Side-chain edits in a minibinder against a PPOX class enzyme

The target surface covered by the binder consisted mainly of strands and loops, with a few helical residues, and mixed nonpolar, polar and charged side chains. It belonged to a PPOX class probable F420-dependent enzyme from Actinomycetes, whose sequence here may represent a single domain. All structures and binding effects were predicted by computation, and none was measured.

Target sequence: MARQSTWTPPLSHPPAVLPPEVSEWLDANACVTLATLEPDGRPQLSVLWAKQENNTIMMATVAGRRKHRNLLRDPRATVLITPPGSGDHYVEVRGVVDIVLDGGRELIDELHERQRGKRPYPWDGEDDVRLVLKLVPDRVLVFHG

Starting binder, 64 residues: MSDEDEERELARELIRLLLEELAEAVFNGSNPAVIHALAKAISPIAERYGLEIDDDDLDDRRSS

A model of the two together, with the target as the first chain:
Amino acid sequence: MARQSTWTPPLSHPPAVLPPEVSEWLDANACVTLATLEPDGRPQLSVLWAKQENNTIMMATVAGRRKHRNLLRDPRATVLITPPGSGDHYVEVRGVVDIVLDGGRELIDELHERQRGKRPYPWDGEDDVRLVLKLVPDRVLVFHG
Amino acid sequence: MSDEDEERELARELIRLLLEELAEAVFNGSNPAVIHALAKAISPIAERYGLEIDDDDLDDRRSS
């Protein structure tokens, strides 16, 4: 069983609830943009695929990437999700990332298969190790164009 | 050594530039329609090439 999280939730406040369109958009292969914090507070942005599981947003990254190093220092992150196709709305999910060392290879292969109909994910380097980023939401903002 | 590798590298650089514009728009609190349009421009390119874009493999990493 993959470790669910080392994150200890704030005792007096439950996580924010992801609205149902987040799962719908991710299941329809919407990309997400992930913002992590550089040492000087500037956002560093990446593009990832994701899925929703148990009110978290799960992403896979390669160990050692800048987003991984940023999250080790400061686990706060924001994900921007746009609807697939035409829509003029987006959802911003703010939260804290729990880094999970198991399951990243399976997750990236699963997301690739969802996107492209085949596995494995073919673009990792020979020495790349995939890990899981689990964003636990503490705030959800919905925007209109 | 393939042309497909070159296309993927060009797509990666294009996404990098779009992400920089998006980061500026988000940081400055720009109109949500602008933020949405930039995010929509990135999505099909990333999907086509299976790209995950970060700072380790691009010249922008030299800013650190």

Each variant was compared with the parent, the best design up to that point. Edited positions always refer to the binder. The starting design, which could not be placed reliably on the target, was the first parent.

The edit F to W at position 27, in the first helix, was predicted to be neutral. Neither sequence had a dependable binding pose, so little could be learned about the larger ring. The parent was kept.

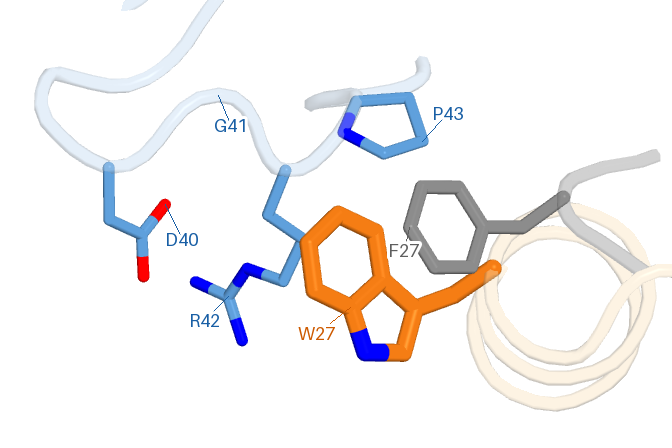
F to W at position 27 near target D40, G41, R42 and P43, with the old side chain in gray, the new one in orange and target residues in blue. Each close-up shows one of several predicted models, with close polar atoms joined by dashes; the text counts only contacts that most of the models share.

With E to Q at position 52, in the loop after the second helix, predicted affinity increased. A credible pose emerged, in which Q52 lay against target L48 and W49 and hydrogen-bonded to the W49 backbone. An amide can donate hydrogen bonds and is easier to bury than a carboxylate, which may explain the gain beside these nonpolar residues. This variant became the parent.

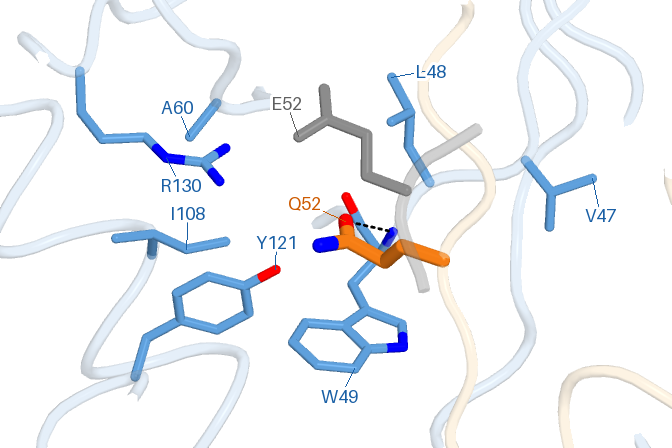
E to Q at position 52, with target V47, L48, W49 and I108.

Changing D to S at loop position 55 was computed to be unfavorable. In the parent, D55 touched target Q44 and K67, forming a salt bridge with K67 and a hydrogen bond to its backbone. With the shorter, uncharged serine the pose became uncertain again, suggesting that the acid helped anchor the loop. D55 was retained.

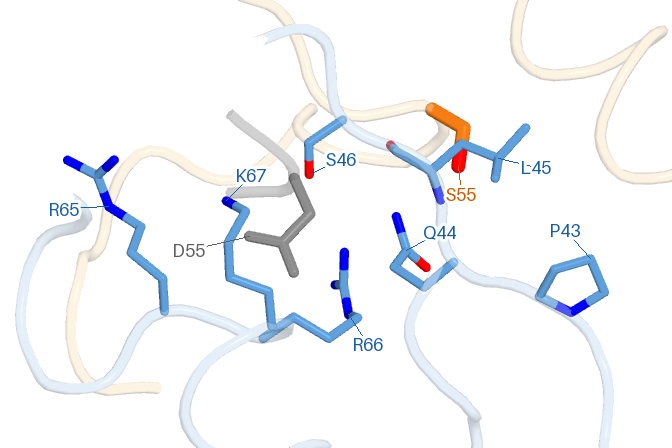
D to S at position 55, overlaid on the parent's pose, with target Q44, R65, R66 and K67.

A to L at position 39, in the second helix, gave a far better predicted binder. Alanine had reached only target L80, whereas leucine also met T82 and Y90. Nearby, binder P32 gained contact with target F143 and binder I35 with target Y90, although binder D56 lost a hydrogen bond to the target R66 backbone. The larger side chain probably filled a nonpolar gap and seated the helix more fully. The edit was carried forward.

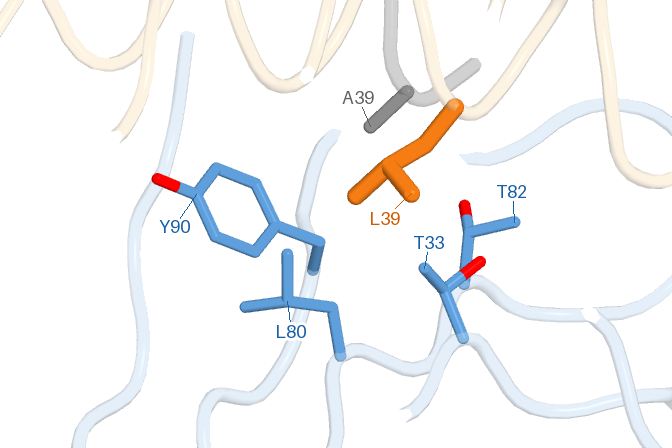
A to L at position 39, with target T33, L80, T82 and Y90.

The next variant combined E to V at position 47, Q to N at position 52, D to Y at position 54 and R to A at position 61, and ranked far lower. Position 47 lost its hydrogen bond to the target C31 backbone, and position 54 its salt bridges with target R65 and K67. The shorter N52 no longer held target L48 and W49, and the backbone bond from binder L51 to W49 also disappeared. Binder R61 had been marginal to the interface. No edit could be blamed individually, and all were discarded.

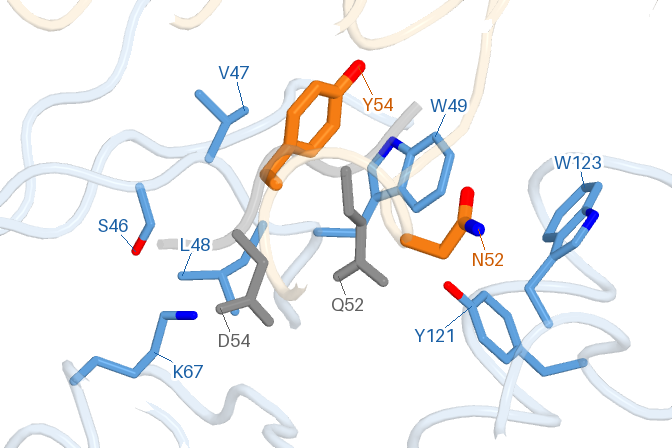
D to Y at position 54 and Q to N at position 52, with target V47, L48, W49 and K67.

With F to D at position 27, I to H at position 42, D to N at position 60 and S to A at position 63, predicted affinity fell sharply. F27 had covered target G41, R42 and P43, while D27 met only R42 and P43, and the salt bridge from binder E24 to R42 was lost. H42 formed a hydrogen bond to target T33, placing a polar group where isoleucine had grazed target V47. Positions 60 and 63 had no lasting contacts before or after. Either helical edit might have contributed to the decline, and the parent stood.

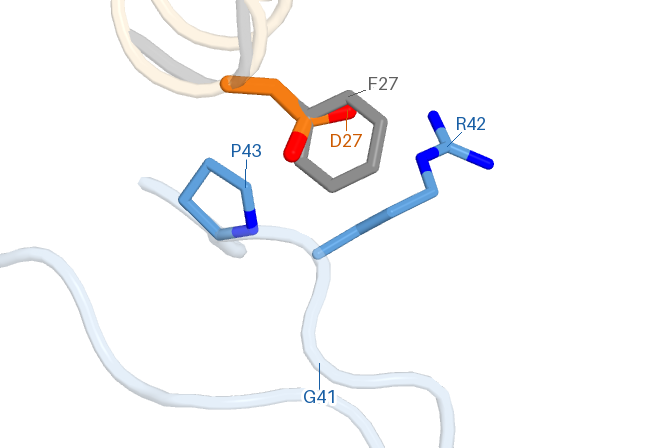
F to D at position 27, with target G41, R42 and P43.

E to M at position 47, in the second helix, left the ranking about the same. Glutamate had contacted target A30 and hydrogen-bonded to the C31 backbone; methionine instead rested on target N29 and P84. Binder D56 also gained polar contacts with target R66 and R69. The gains may have offset the loss, and the edit was not adopted.

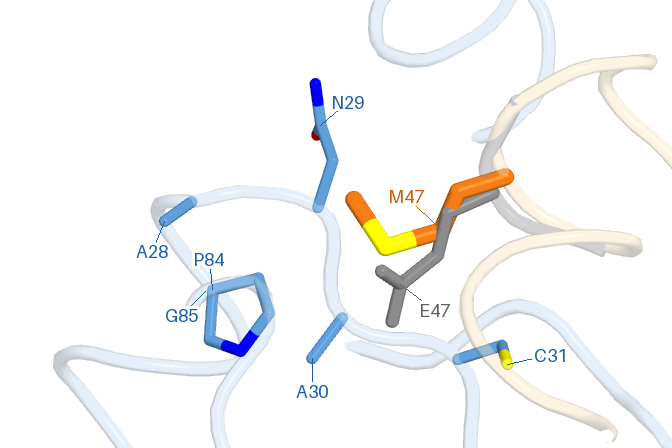
E to M at position 47, with target N29, A30, C31 and P84.

Shortening I to V at loop position 53 was predicted to be neutral. Packing against target V47 was lost, but the hydrogen bond between the two backbones persisted. Both side chains are beta-branched and suit an extended chain, so the backbone pairing may have mattered more than the extra carbon. The parent was unchanged.

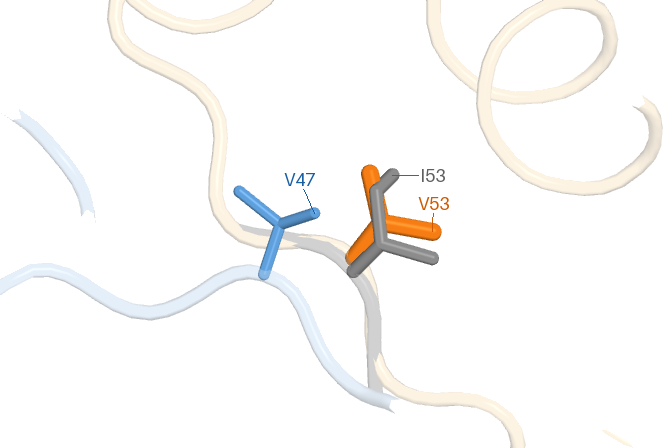
I to V at position 53, with target V47.

Together, V to L at position 26, F to W at position 27, S to N at position 43 and I to V at position 53 were predicted to be beneficial. Position 26 moved from target P43 to the nonpolar pair L45 and L80. Serine at position 43 had only brushed target C31 and T82, whereas asparagine packed against C31 and hydrogen-bonded to T82. W27 covered the same target residues as phenylalanine, and V53 kept its backbone pairing. The longer reach at positions 26 and 43 was a plausible source of the gain, but neither edit was tested alone. All four entered the new parent.

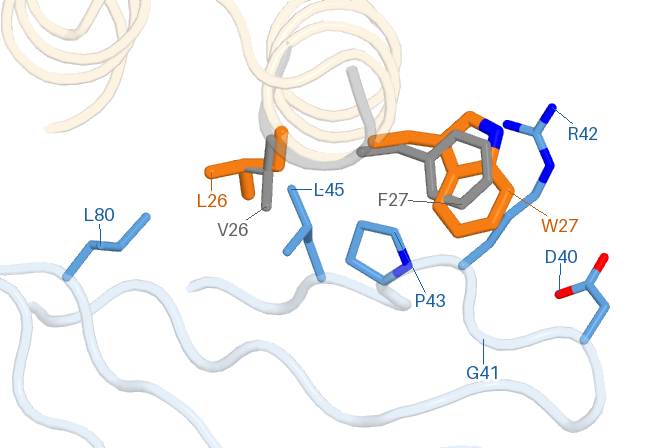
F to W at position 27 and V to L at position 26, with target R42, P43, L45 and L80.

L to Y at loop position 51 produced a poorer predicted binder. The backbone of L51 had hydrogen-bonded to target W49, but tyrosine made only glancing contact with W49 and W123. Binder Q52 also lost its bond to the W49 backbone, and binder N43 its packing on target C31. The bulky ring may have displaced the loop, and leucine was kept.

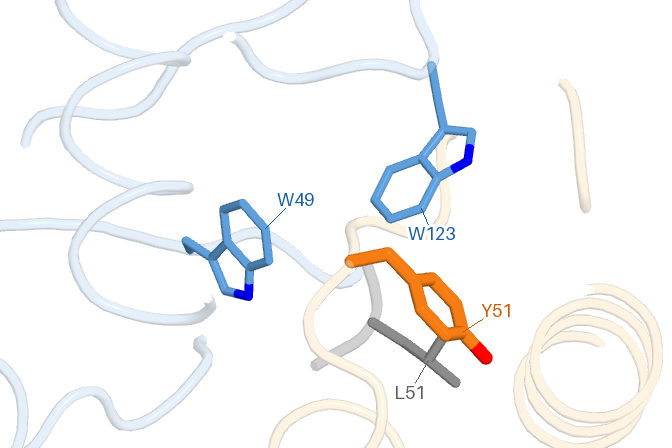
L to Y at position 51, with target W49 and W123.

A variant with R to A at position 8, I to V at position 15, E to L at position 47 and L to Q at position 51 ranked lower. A8 removed a positive charge near target R116, V15 packed on target V47, and L47 touched target C31 without the former hydrogen bond. Q51 contacted target L48, W49, I108 and Y121, with hydrogen bonds to the W49 and A60 backbones. However, binder Q52 lost target L48, binder L26 lost target L80, and binder N43 lost target C31. The new contacts may have come at the expense of established ones, and the set was dropped.

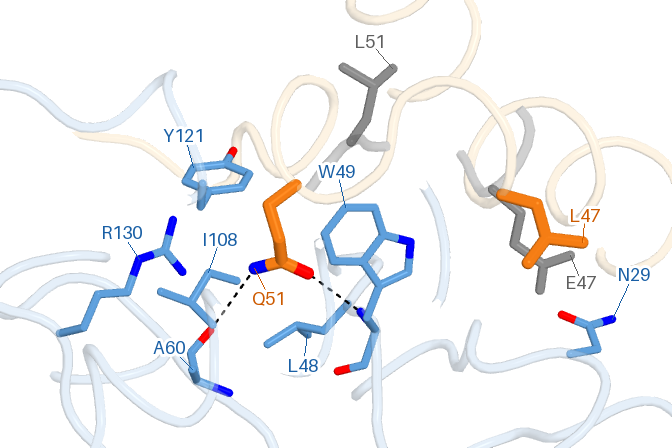
L to Q at position 51 and E to L at position 47, with the parent overlaid on the variant's pose near target N29, L48, W49 and Y121.

E to M at position 47, now made in the updated parent, was again predicted to be neutral. Methionine exchanged the hydrogen bond and packing at target C31 for contact with N29, A30 and P84. That hydrogen bond thus appeared replaceable by a long nonpolar side chain. Glutamate remained in the parent.

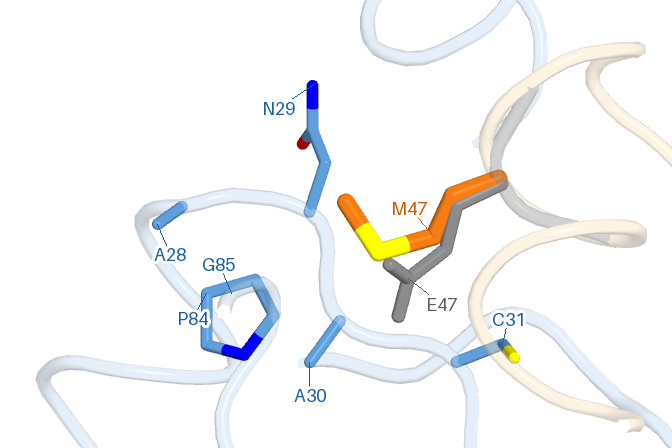
E to M at position 47, with target N29, A30, C31 and P84.

The combination of L to M at position 22, E to V at position 24, L to N at position 26 and L to M at position 39 was computed to be strongly unfavorable. M22 stayed on target L45, and M39 kept the partners of leucine while adding target I81. V24, however, could not form the salt bridge with target R42, and polar N26 withdrew from target L45 and L80. These losses offered the likeliest explanation, though the edits were not separated. None was retained.

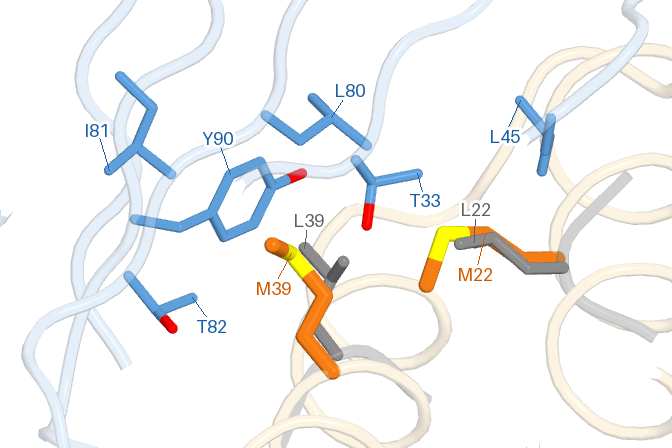
L to M at positions 39 and 22, with target L45, L80, I81, T82 and Y90.

D to E at position 60, in the binder's tail, left predicted affinity essentially unchanged. Aspartate had only skimmed target R66, and glutamate found no persistent partner, consistent with a position outside the main interface. The parent was kept.

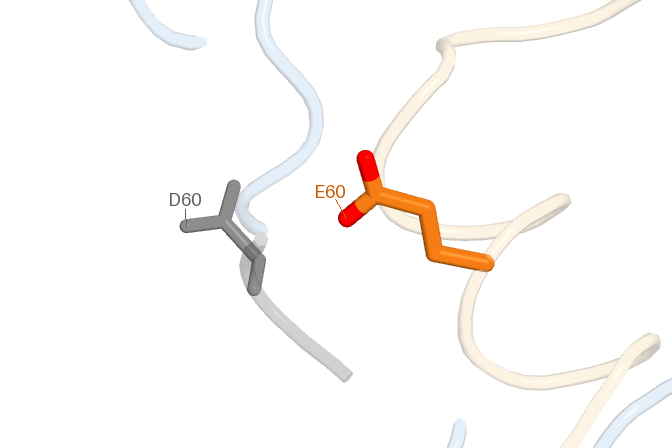
D to E at position 60, with the parent overlaid on the variant's pose and no target residue close enough to be drawn.

D to Y at loop position 54, made alone, ranked level with the parent. The salt bridges with target R65 and K67 gave way to packing on L48, R65 and K67 and a hydrogen bond to R65. The backbones of binder Y49 and G50 also bonded to target R116. This edit by itself therefore seemed unlikely to explain the large drop in the earlier combination that contained it. It was not carried forward.

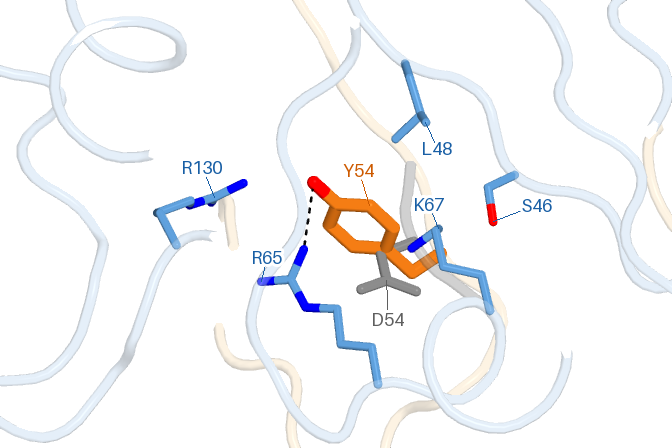
D to Y at position 54, with target S46, L48, R65 and K67.

D to A at position 54 was also predicted to be neutral. Alanine gave up both salt bridges and touched only target S46, while the binder Y49 backbone again bonded to target R116. Since an acid, an aromatic ring and a methyl group fared alike, the salt bridges probably added little net benefit, as is common for exposed ion pairs. D54 stayed.

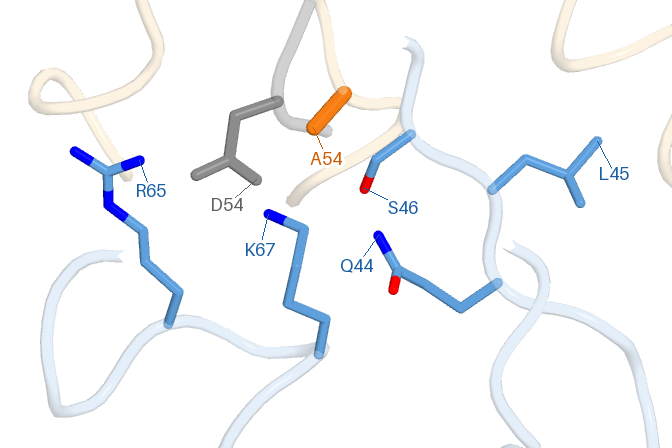
D to A at position 54, with target S46, R65 and K67.

H to L at position 36, in the second helix, gave neither a better nor a poorer predicted binder. Leucine kept the packing on target D88, H89 and Y90 but lost the hydrogen bond to the H89 backbone. Binder A33 gained contact with target G145, and binder K40 bonded to the target G87 backbone, possibly compensating. The edit was not adopted.

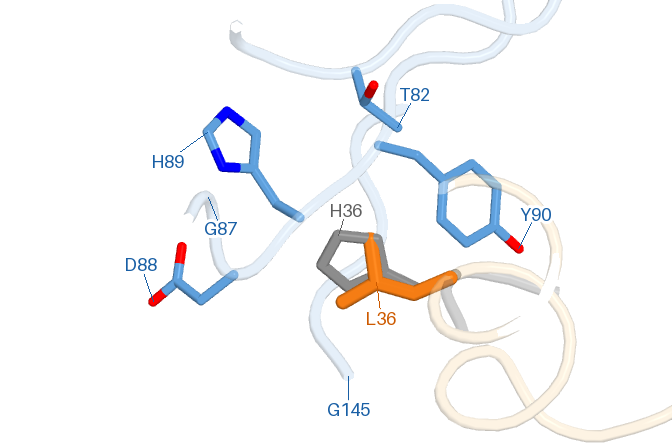
H to L at position 36, with target G87, D88, H89 and Y90.

The best design overall carried V to L at position 26, F to W at position 27, A to L at position 39, S to N at position 43, E to Q at position 52 and I to V at position 53. It was a far better predicted binder than the starting design, and its interface was modelled with confidence.

Final binder: MSDEDEERELARELIRLLLEELAEALWNGSNPAVIHALLKAINPIAERYGLQVDDDDLDDRRSS

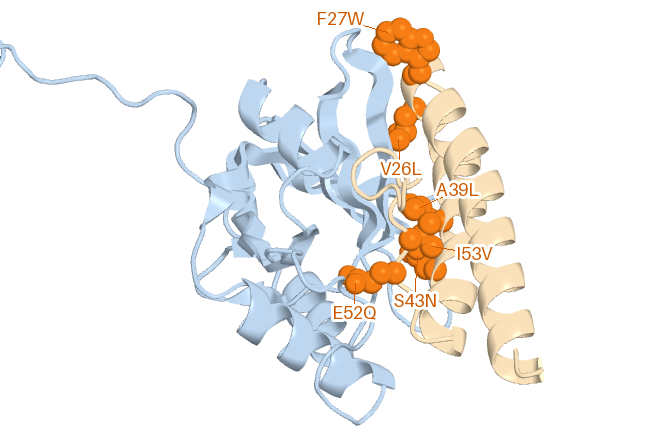
The final complex, with the target in pale blue, the binder in pale orange and side chains that differ from the start as orange spheres.

The predictions favored nonpolar coverage of target L45, L80 and Y90 by the two binder helices. Leucine at position 39 had the clearest support, alongside binder P32 and I35 on Y90 and binder L19, L22, A23 and L26 on L45. The best design also had an aromatic ring at position 27 over target G41 to P43, an acid at position 24 facing target R42, and an amide at position 43 bonding to target T82, although support for these, and for L26, came only from combined edits.

In the loop, the predictions favored leucine at position 51, glutamine at position 52 and a beta-branched residue at position 53, forming hydrogen bonds with target W49 and V47. Aspartate was preferred to serine at position 55, near target K67. Positions 36, 47, 54 and 60 tolerated the single edits tested. The choices to avoid were alanine at position 39, tyrosine at position 51, glutamate at position 52 and serine at position 55, and, less certainly, polar replacements at positions 26, 27 and 42 or loss of the acid at position 24.